The starting design is a nanobody (VHH) against a ParB/Sulfiredoxin domain-containing protein from Actinomycetes. All structures and binding changes described here are computed predictions, not measurements.

Target sequence: MADPIWKNDPDEHDFPAAEDYLRLIAAPERAGSLVAALRTRATVTKKAKDILRAAGLPILPTDNPHVADDLRKVRAGKPLSPVLIVHGDLTRGLPAQIADGYHRVCASWYLDENTEIPCRIVGPDAAA

Starting nanobody: QVQLQESGGGLVQAGGSLRLSCAAAGRLFSFLAMGWFRQAPGKEREFVGTMSSNGGTTYYADSVKGRFIISRDNAKNTVYLQMNSLKPEDTAVYYCAADLLFLRGTDEYEYWGQGTQVTVSS

Co-folded model of the target and the binder:
């Protein structure tokens, strides 16, 4: 299967999706500030395996409908959106959070655990 | 990055049984859906059956349904094809195939073995 192709920027709907997730683990004002910071952050790359390990998240199976959909996109040469991350804090024991793109990280891992994934990353205390 | 090797082929009389093995090398075997295909001389390659990565779902071609059974042992990185009630029409080279996606009835698998000959005499 070919290497993933990535969009330069997240899809616009990825930001409200990330905020919806972050509101489960942060107050609404905090979640909003994190997403506003993500909207302007430069893209960097991280390995699929490192993202999952930092988040403490398992690999979702390939029969998960969303993982399978992402694998089909890669096979078809369709681009994936960059991933939105709130990094962890080792001092406070906070894991990283994949605010949007968990299935894309899993799909990339199956192709190669070292797949470089474009990400926007902010700290847990970030302000816009 | 996945290499597949079939074994267990040979000559068998009609009505007999034979078990094929497919050994996989690589780290991702337990995440792969596995399929069996066959090709008789002068014919197109034909789907035989497929099994999901966790072994929970199987799908067979009508021509072998009820006679052939796919199984897998993820600890040994091996998939098997148990062939019962063999007919001369089952004579073919049998191929093991693998893919990250569960591909029912299609031959668009990414990884292929070299094949093993099965000959069913009347």
């Amino acid at each position: 299967m070919a290497d993933p192709i990535w969009k330069n920027d997240p899809d616009e709907h990825d930001f409200p999706a990330a905020e919806d997730y972050l509101r489960l683990i942060a107050a609404p004002e905090r979640a909003g500030s994190l997403v506003a910071a993500l909207r302007t952050r430069a893209t960097v790359t991280k390995k699929a395996k490192d993202i999952l390990r930092a988040a403490g998240l398992p690999i979702l199976p390939t029969d998960n409908p969303h993982v399978a959909d992402d694998l089909r996109k890669v096979r078809a040469g369709k681009p994936l959106s960059p991933v939105l991350i709130v990094h962890g804090d080792l001092t406070r024991g906070l894991p990283a959070q994949i605010a949007d793109g968990y299935h894309r990280v899993c799909a990339s891992w199956y192709l190669d655990e070292n797949t470089e994934i474009p990400c926007r990353i902010v700290g847990p205390d970030a302000a816009a | 990055q996945v290499q597949l090797q079939e074994s267990g082929g040979g000559l068998v009389q009609a009505g007999g049984s034979l078990r094929l093995s497919c050994a996989a090398a690589g780290r991702l075997f337990s995440f792969l859906a596995m399929g069996w295909f066959r090709q008789a001389p002068g014919k197109e390659r034909e789907f035989v059956g497929t099994m999901s990565s966790n072994g929970g779902t199987t799908y067979y071609a009508d021509s072998v349904k009820g006679r052939f059974i796919i199984s897998r042992d993820n600890a040994k990185n091996t998939v098997y094809l148990q062939m019962n009630s063999l007919k001369p029409e089952d004579t073919a080279v049998y191929y093991c195939a693998a893919d990250l996606l569960f591909l029912r009835g299609t031959d668009e698998y990414e990884y292929w073995g070299q094949g093993t000959q099965v000959t069913v005499s009347s």

Numbering runs sequentially along each chain, not by an antibody scheme. In the binder's CDR3, Leu100 rests against target Leu71 and Tyr110, while Leu101 lies along a target helix at Ala68, Leu71 and Arg72. Binder Asp99 forms a salt bridge with target Arg75, and binder Glu110 leans on target Met1 and hydrogen-bonds to its backbone. From CDR1, Phe31 meets the rings of target Trp109 and Tyr110. This design is the current lead until a mutant improves on it, and only then are edits carried forward.

## Mutant 1: positions 54 and 99

The edits p.Asn54Gly/p.Asp99Glu remove a CDR2 side chain that grazes target Asp63 and lengthen the acid paired with target Arg75. Computed binding goes down sharply, and the binder cannot be placed reliably. Glutamate keeps the charge, so its extra reach or the flexibility of glycine may be responsible.

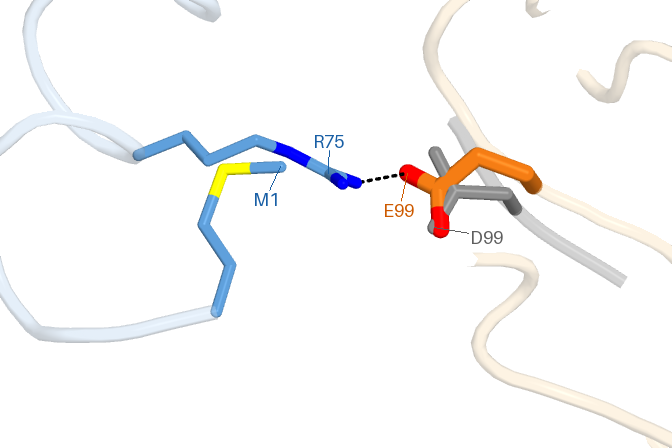
Edit p.Asp99Glu beside target Met1 and Arg75, with the old side chain gray, the new one orange and target residues blue. These views use one predicted model apiece and draw its polar contacts as dashes; the text counts only contacts that most of the models share.

## Mutant 2: positions 99 and 110

With p.Asp99Gly/p.Glu110Gln, the binder gives up the negative charges facing target Arg75 and Met1. This is predicted to be highly damaging. No dependable complex emerges, plausibly because glycine cannot form the salt bridge.

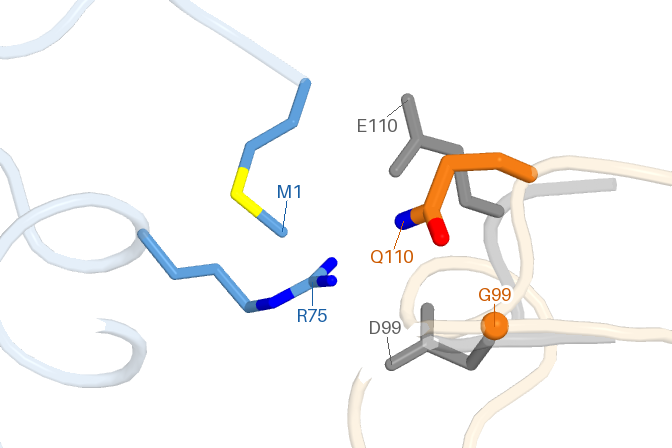
Edits p.Asp99Gly/p.Glu110Gln near target Met1 and Arg75.

## Mutant 3: positions 31 and 99

Here p.Phe31Gly/p.Asp99Arg deletes the ring against target Trp109 and Tyr110 and reverses the charge opposite target Arg75. The pair is predicted to impair binding severely. The arrangement is uncertain, but charge repulsion and lost aromatic contact are both likely costs.

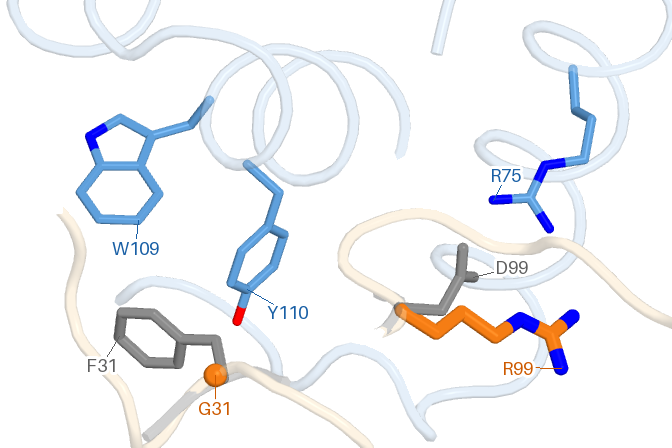
Edits p.Phe31Gly/p.Asp99Arg overlaid on the earlier pose, with target Arg75, Trp109 and Tyr110.

## Mutant 4: positions 101 and 103

In p.Leu101Val/p.Leu103Asn, the leucine covering target Ala68, Leu71 and Arg72 shrinks, and one brushing target Arg75 turns polar. Computed binding falls steeply, leaving no trustworthy geometry. Valine is hydrophobic too, but may be too short to reach across the helix.

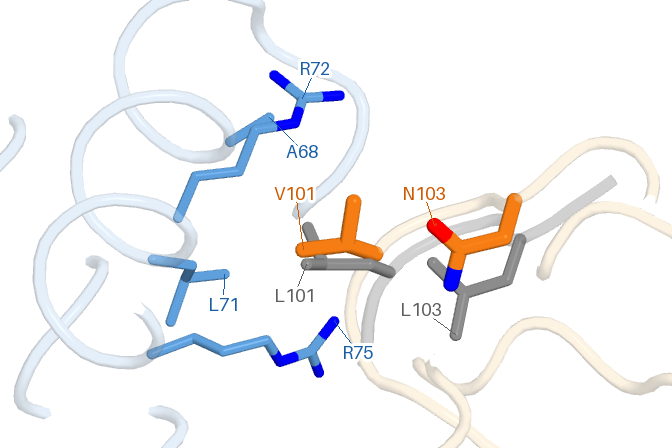
Edits p.Leu101Val/p.Leu103Asn with target Ala68, Leu71, Arg72 and Arg75.

## Mutant 5: positions 100 and 110

The pair p.Leu100Ile/p.Glu110Gly reshapes the side chain on target Leu71 and Tyr110 and removes the one on target Met1. It is predicted to be very damaging, and the binder's position is unresolved. Isoleucine's branch near the backbone may fit poorly, or the Met1 contact may be missed.

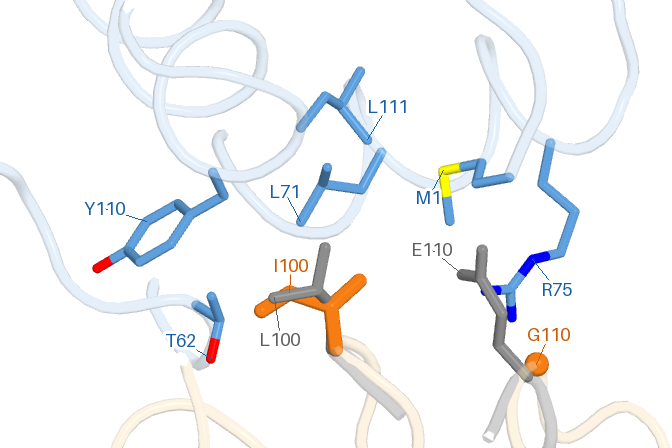
Edits p.Leu100Ile/p.Glu110Gly among target Met1, Thr62, Leu71, Arg75, Tyr110 and Leu111.

## Mutant 6: positions 100 and 101

Through p.Leu100Asn/p.Leu101Lys, polar residues replace both leucines that meet at target Leu71. Computed binding drops far below that of the current lead, with no reliable placement. Burying these groups is probably costly, and lysine would bring positive charge toward target Arg72.

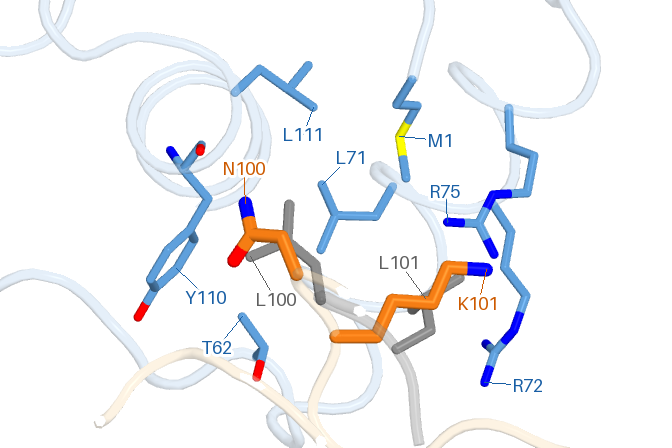
Edits p.Leu100Asn/p.Leu101Lys overlaid on the earlier pose, with target residues including Leu71, Arg72 and Tyr110.

## Mutant 7: positions 28 and 54

The edits p.Leu28Phe/p.Asn54Leu change residues that only skim target Tyr110 and Asp63, respectively. They are predicted to be tolerated, with binding about level, and are not kept.

Binder Phe28 grazes target Trp109, and Leu54 finds a nonpolar partner in target Pro61. Binder Ser53 and the Phe31 backbone gain hydrogen bonds to target Thr62, and binder Leu101 reaches target Arg75, but Glu110 no longer rests on target Met1. The added contacts bring no evident net benefit.

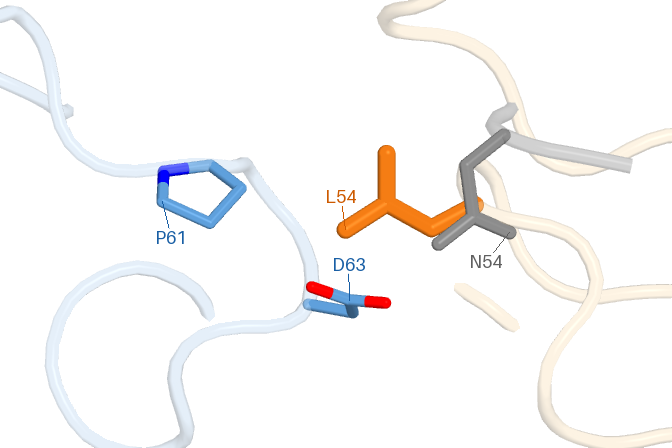
Edit p.Asn54Leu beside target Pro61 and Asp63.

## Mutant 8: positions 31 and 101

With p.Phe31Arg/p.Leu101Ile, a cation replaces the ring on target Trp109 and Tyr110, and the leucine along the target helix becomes its isomer. This is predicted to impair binding greatly. Without a dependable structure, the effects of charge and shape cannot be separated.

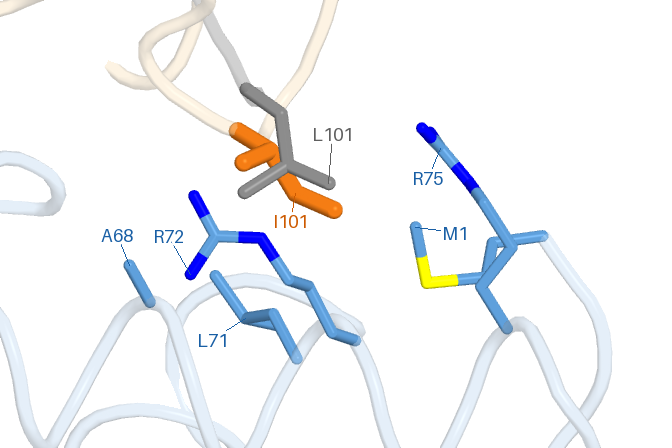
Edit p.Leu101Ile with target Met1, Ala68, Leu71, Arg72 and Arg75.

## Mutant 9: positions 28 and 53

In p.Leu28Met/p.Ser53Gln, longer side chains replace two in faint contact with target Tyr110 and Thr62, respectively. Computed binding goes up, and this mutant becomes the current lead.

Binder Met28 settles against target Tyr110, while Gln53 hydrogen-bonds to target Thr62 and lies against Asp63. Binder Phe31 gains a backbone hydrogen bond to Thr62 but leaves target Trp109. Extra reach probably closes gaps, though neither edit can be credited alone.

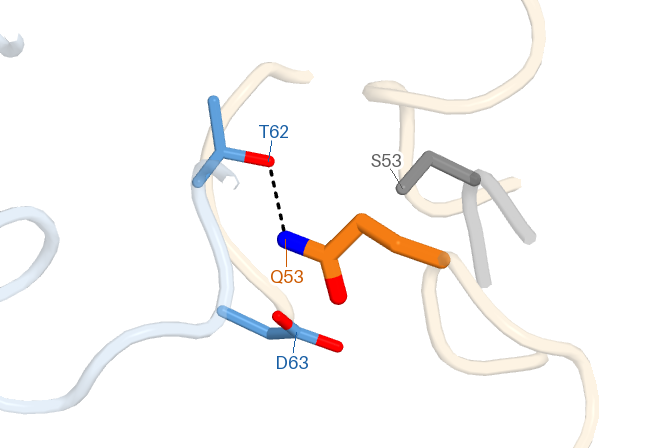
Edit p.Ser53Gln beside target Thr62 and Asp63.

## Mutant 10: positions 27 and 31

The pair p.Arg27Ile/p.Phe31Ile replaces an arginine lying on target Trp109 and the ring on target Tyr110. It is predicted to be strongly damaging. Binder Ile31 keeps the backbone bond to target Thr62 and touches both Thr62 and Tyr110, whereas Ile27 has no lasting partner. Losing arginine may therefore matter, although isoleucine could also be a poor substitute for the ring.

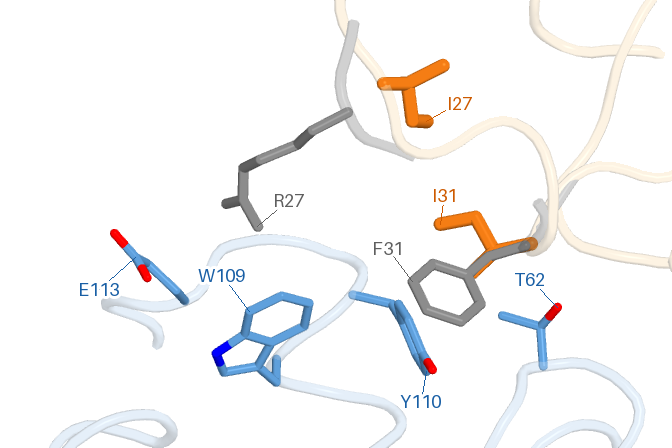
Edits p.Arg27Ile/p.Phe31Ile with target Thr62, Trp109, Tyr110 and Glu113.

## Mutant 11: positions 27 and 101

Here p.Arg27Ser/p.Leu101Glu shortens the residue on target Trp109 and puts an acid where leucine spans target Ala68, Leu71, Arg72 and Arg75. Computed binding goes down heavily, and the complex is poorly defined. Despite its arginines, this patch seems to favor a nonpolar partner, though the serine may share the blame.

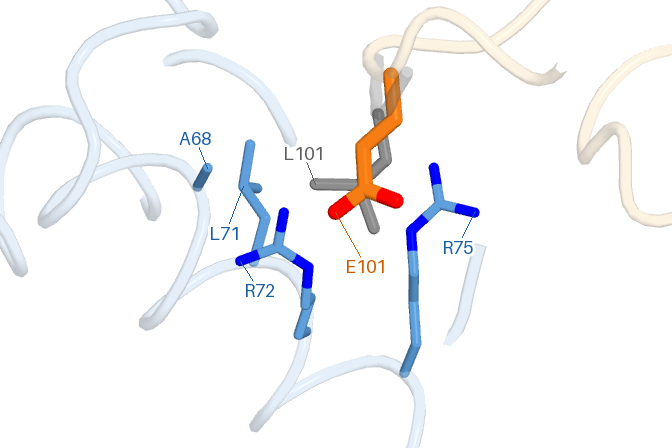
Edit p.Leu101Glu near target Ala68, Leu71, Arg72 and Arg75.

## Mutant 12: positions 28 and 31

The edits p.Met28Tyr/p.Phe31Gln change two CDR1 residues on target Tyr110, the second also bonded through its backbone to target Thr62. They are predicted to be advantageous, and both pass into the current lead.

Binder Tyr28 lies against target Trp109. Binder Gln31 keeps the backbone bond, contacts target Pro61 and Tyr110, and adds hydrogen bonds to the backbone and side chain of Thr62. An amide can satisfy polar groups that a phenyl ring cannot, which may explain the gain.

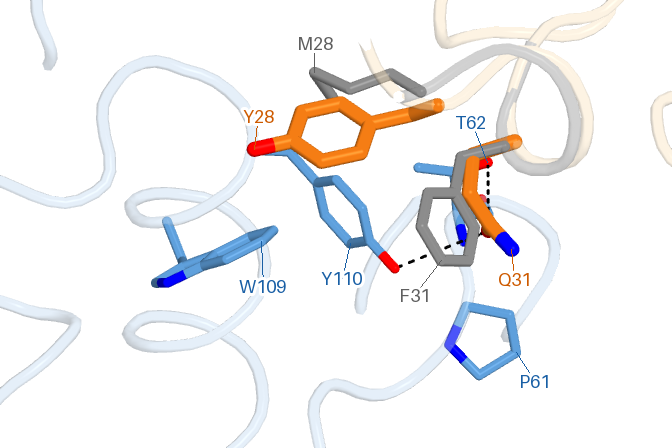
Edits p.Met28Tyr/p.Phe31Gln with target Pro61, Thr62, Trp109 and Tyr110.

## Mutant 13: positions 28 and 56

With p.Tyr28Met/p.Gly56Ala, the tyrosine on target Trp109 reverts to methionine, and a CDR2 glycine with no persistent target contact gains a methyl group. This is predicted to improve binding and becomes the current lead. Binder Met28 only brushes target Tyr110 and Ala56 has no stable partner, so these contacts do not explain the gain. Alanine might stiffen the loop.

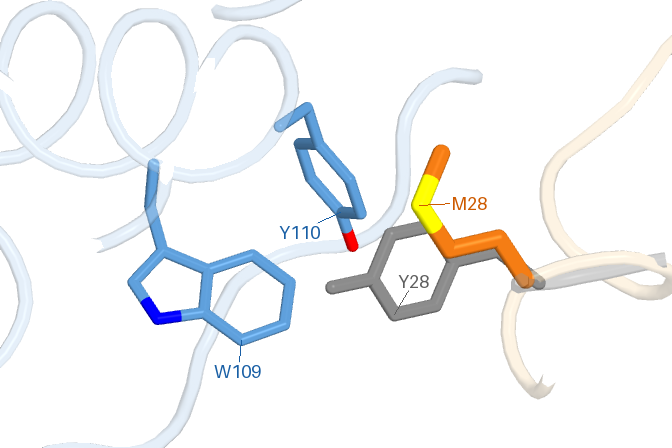
Edit p.Tyr28Met beside target Trp109 and Tyr110.

## Mutant 14: positions 100 and 101

In p.Leu100Arg/p.Leu101His, bulky polar residues replace the leucines covering target Ala68, Leu71, Arg72 and Tyr110. Computed binding plunges, and no convincing arrangement is found. As in mutant 6, the likely cause is loss of the hydrophobic center of the interface.

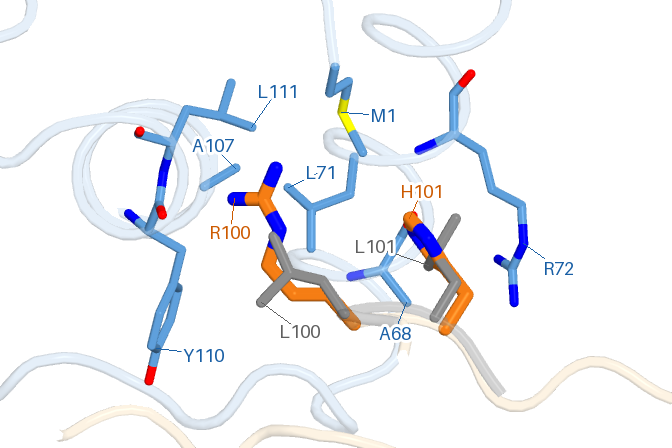
Edits p.Leu100Arg/p.Leu101His overlaid on the earlier pose, with target residues including Ala68, Leu71, Arg72 and Tyr110.

## Mutant 15: positions 31 and 110

The pair p.Gln31Phe/p.Glu110Asp restores the ring where glutamine engages target Pro61, Thr62 and Tyr110, and shortens the acid on target Met1. Computed binding goes down.

Binder Asp110 holds on to Met1 and adds a salt bridge with target Arg75. Binder Phe31 retains Tyr110 and its own backbone bond, but lacks glutamine's contact with Pro61 and its bond to the Thr62 backbone. Together with mutant 12, this suggests that glutamine suits the site better.

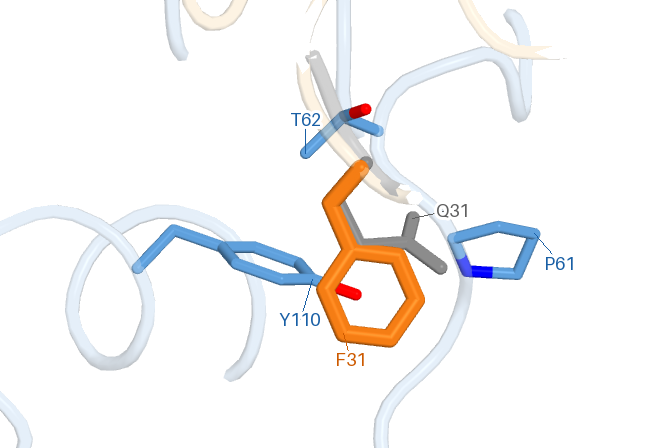
Edit p.Gln31Phe with target Pro61, Thr62 and Tyr110.

## Mutant 16: positions 27 and 99

Here p.Arg27Leu/p.Asp99Asn neutralizes residues that form salt bridges with target Glu113 and Arg75 in the current lead. The change is predicted to be severely damaging. The binder shifts, with Leu27 just reaching target Tyr110 and Asn99 grazing target Met1. The two charge pairs probably help fix its orientation.

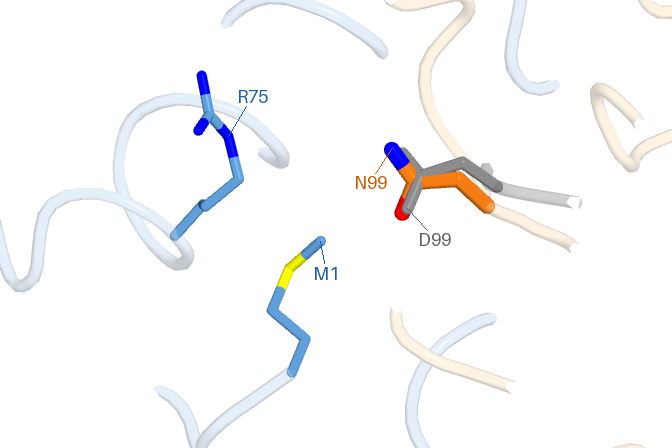
Edit p.Asp99Asn near target Met1 and Arg75.

## Mutant 17: positions 99 and 110

The edits p.Asp99Gln/p.Glu110Ile replace the acids that bond to target Arg75 and the Met1 backbone. They are predicted to impair binding greatly. Binder Gln99 finds no consistent partner, Ile110 touches Met1 without the hydrogen bond, and Gln53 loses its bond to target Thr62. Binder Glu108 takes over Arg75, apparently without making up for these losses.

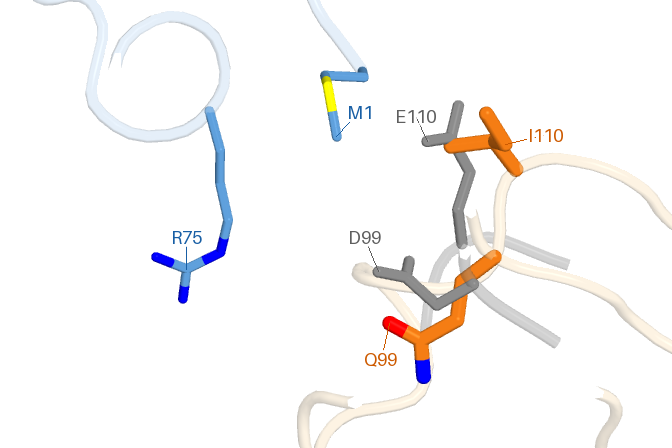
Edits p.Asp99Gln/p.Glu110Ile beside target Met1 and Arg75.

## Mutant 18: positions 53 and 54

With p.Gln53Tyr/p.Asn54Arg, larger residues replace the glutamine bonded to target Thr62 and the asparagine skimming target Asp63. Computed binding goes down by a wide margin.

Binder Arg54 forms a salt bridge with Asp63, and Tyr53 lies against Thr62 and Asp63 without the hydrogen bond. Binder Gln31 also loses its snug fit against Thr62. A probably exposed charge pair seems a poor trade for these interactions.

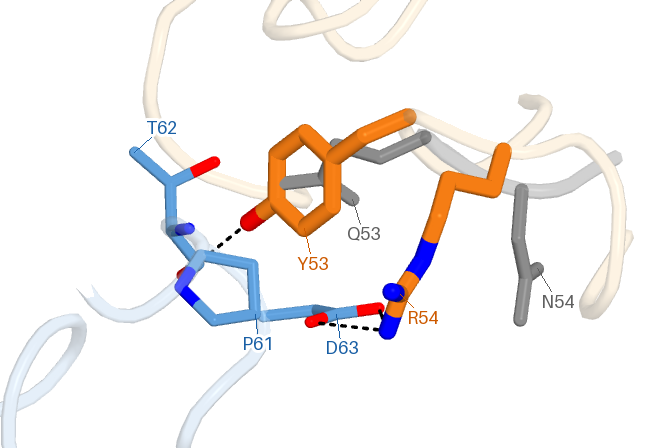
Edits p.Gln53Tyr/p.Asn54Arg with target Pro61, Thr62 and Asp63.

## The resulting design

The best design is mutant 13, which carries p.Leu28Met/p.Phe31Gln/p.Ser53Gln/p.Gly56Ala relative to the start. Its computed binding is far better, and its interface is predicted with confidence.

Final nanobody: QVQLQESGGGLVQAGGSLRLSCAAAGRMFSQLAMGWFRQAPGKEREFVGTMSQNGATTYYADSVKGRFIISRDNAKNTVYLQMNSLKPEDTAVYYCAADLLFLRGTDEYEYWGQGTQVTVSS

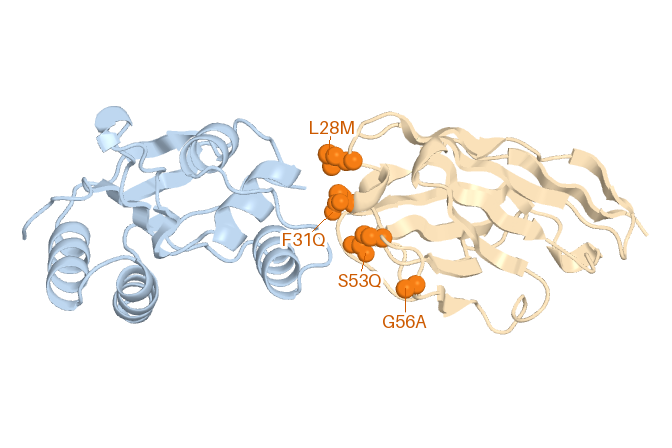
The whole final complex, with the target pale blue, the binder pale orange and side chains that differ from the start as orange spheres.

## What this target wants

The predictions favor a hydrophobic center, with binder Leu100 and Leu101 covering target Ala68, Leu71, Arg72 and Tyr110. Around it they favor charged anchors: binder Asp99 for target Arg75, binder Arg27 for target Glu113, and an acid at binder position 110 for the target's Met1 backbone. The target loop at Thr62 appears best served by glutamines at binder positions 31 and 53, which combine reach with hydrogen bonding. Binder Met28 and Ala56 are favored together, without a clear role in contacts.

Because the edits come in pairs, these individual preferences remain inferences. The predictions argue against polar replacements for the central leucines, removing Arg27, or trading Thr62 hydrogen bonds for aromatic bulk, even when a new salt bridge appears. Every mutant that alters binder position 99, 100 or 101, however conservatively, is predicted to bind far worse.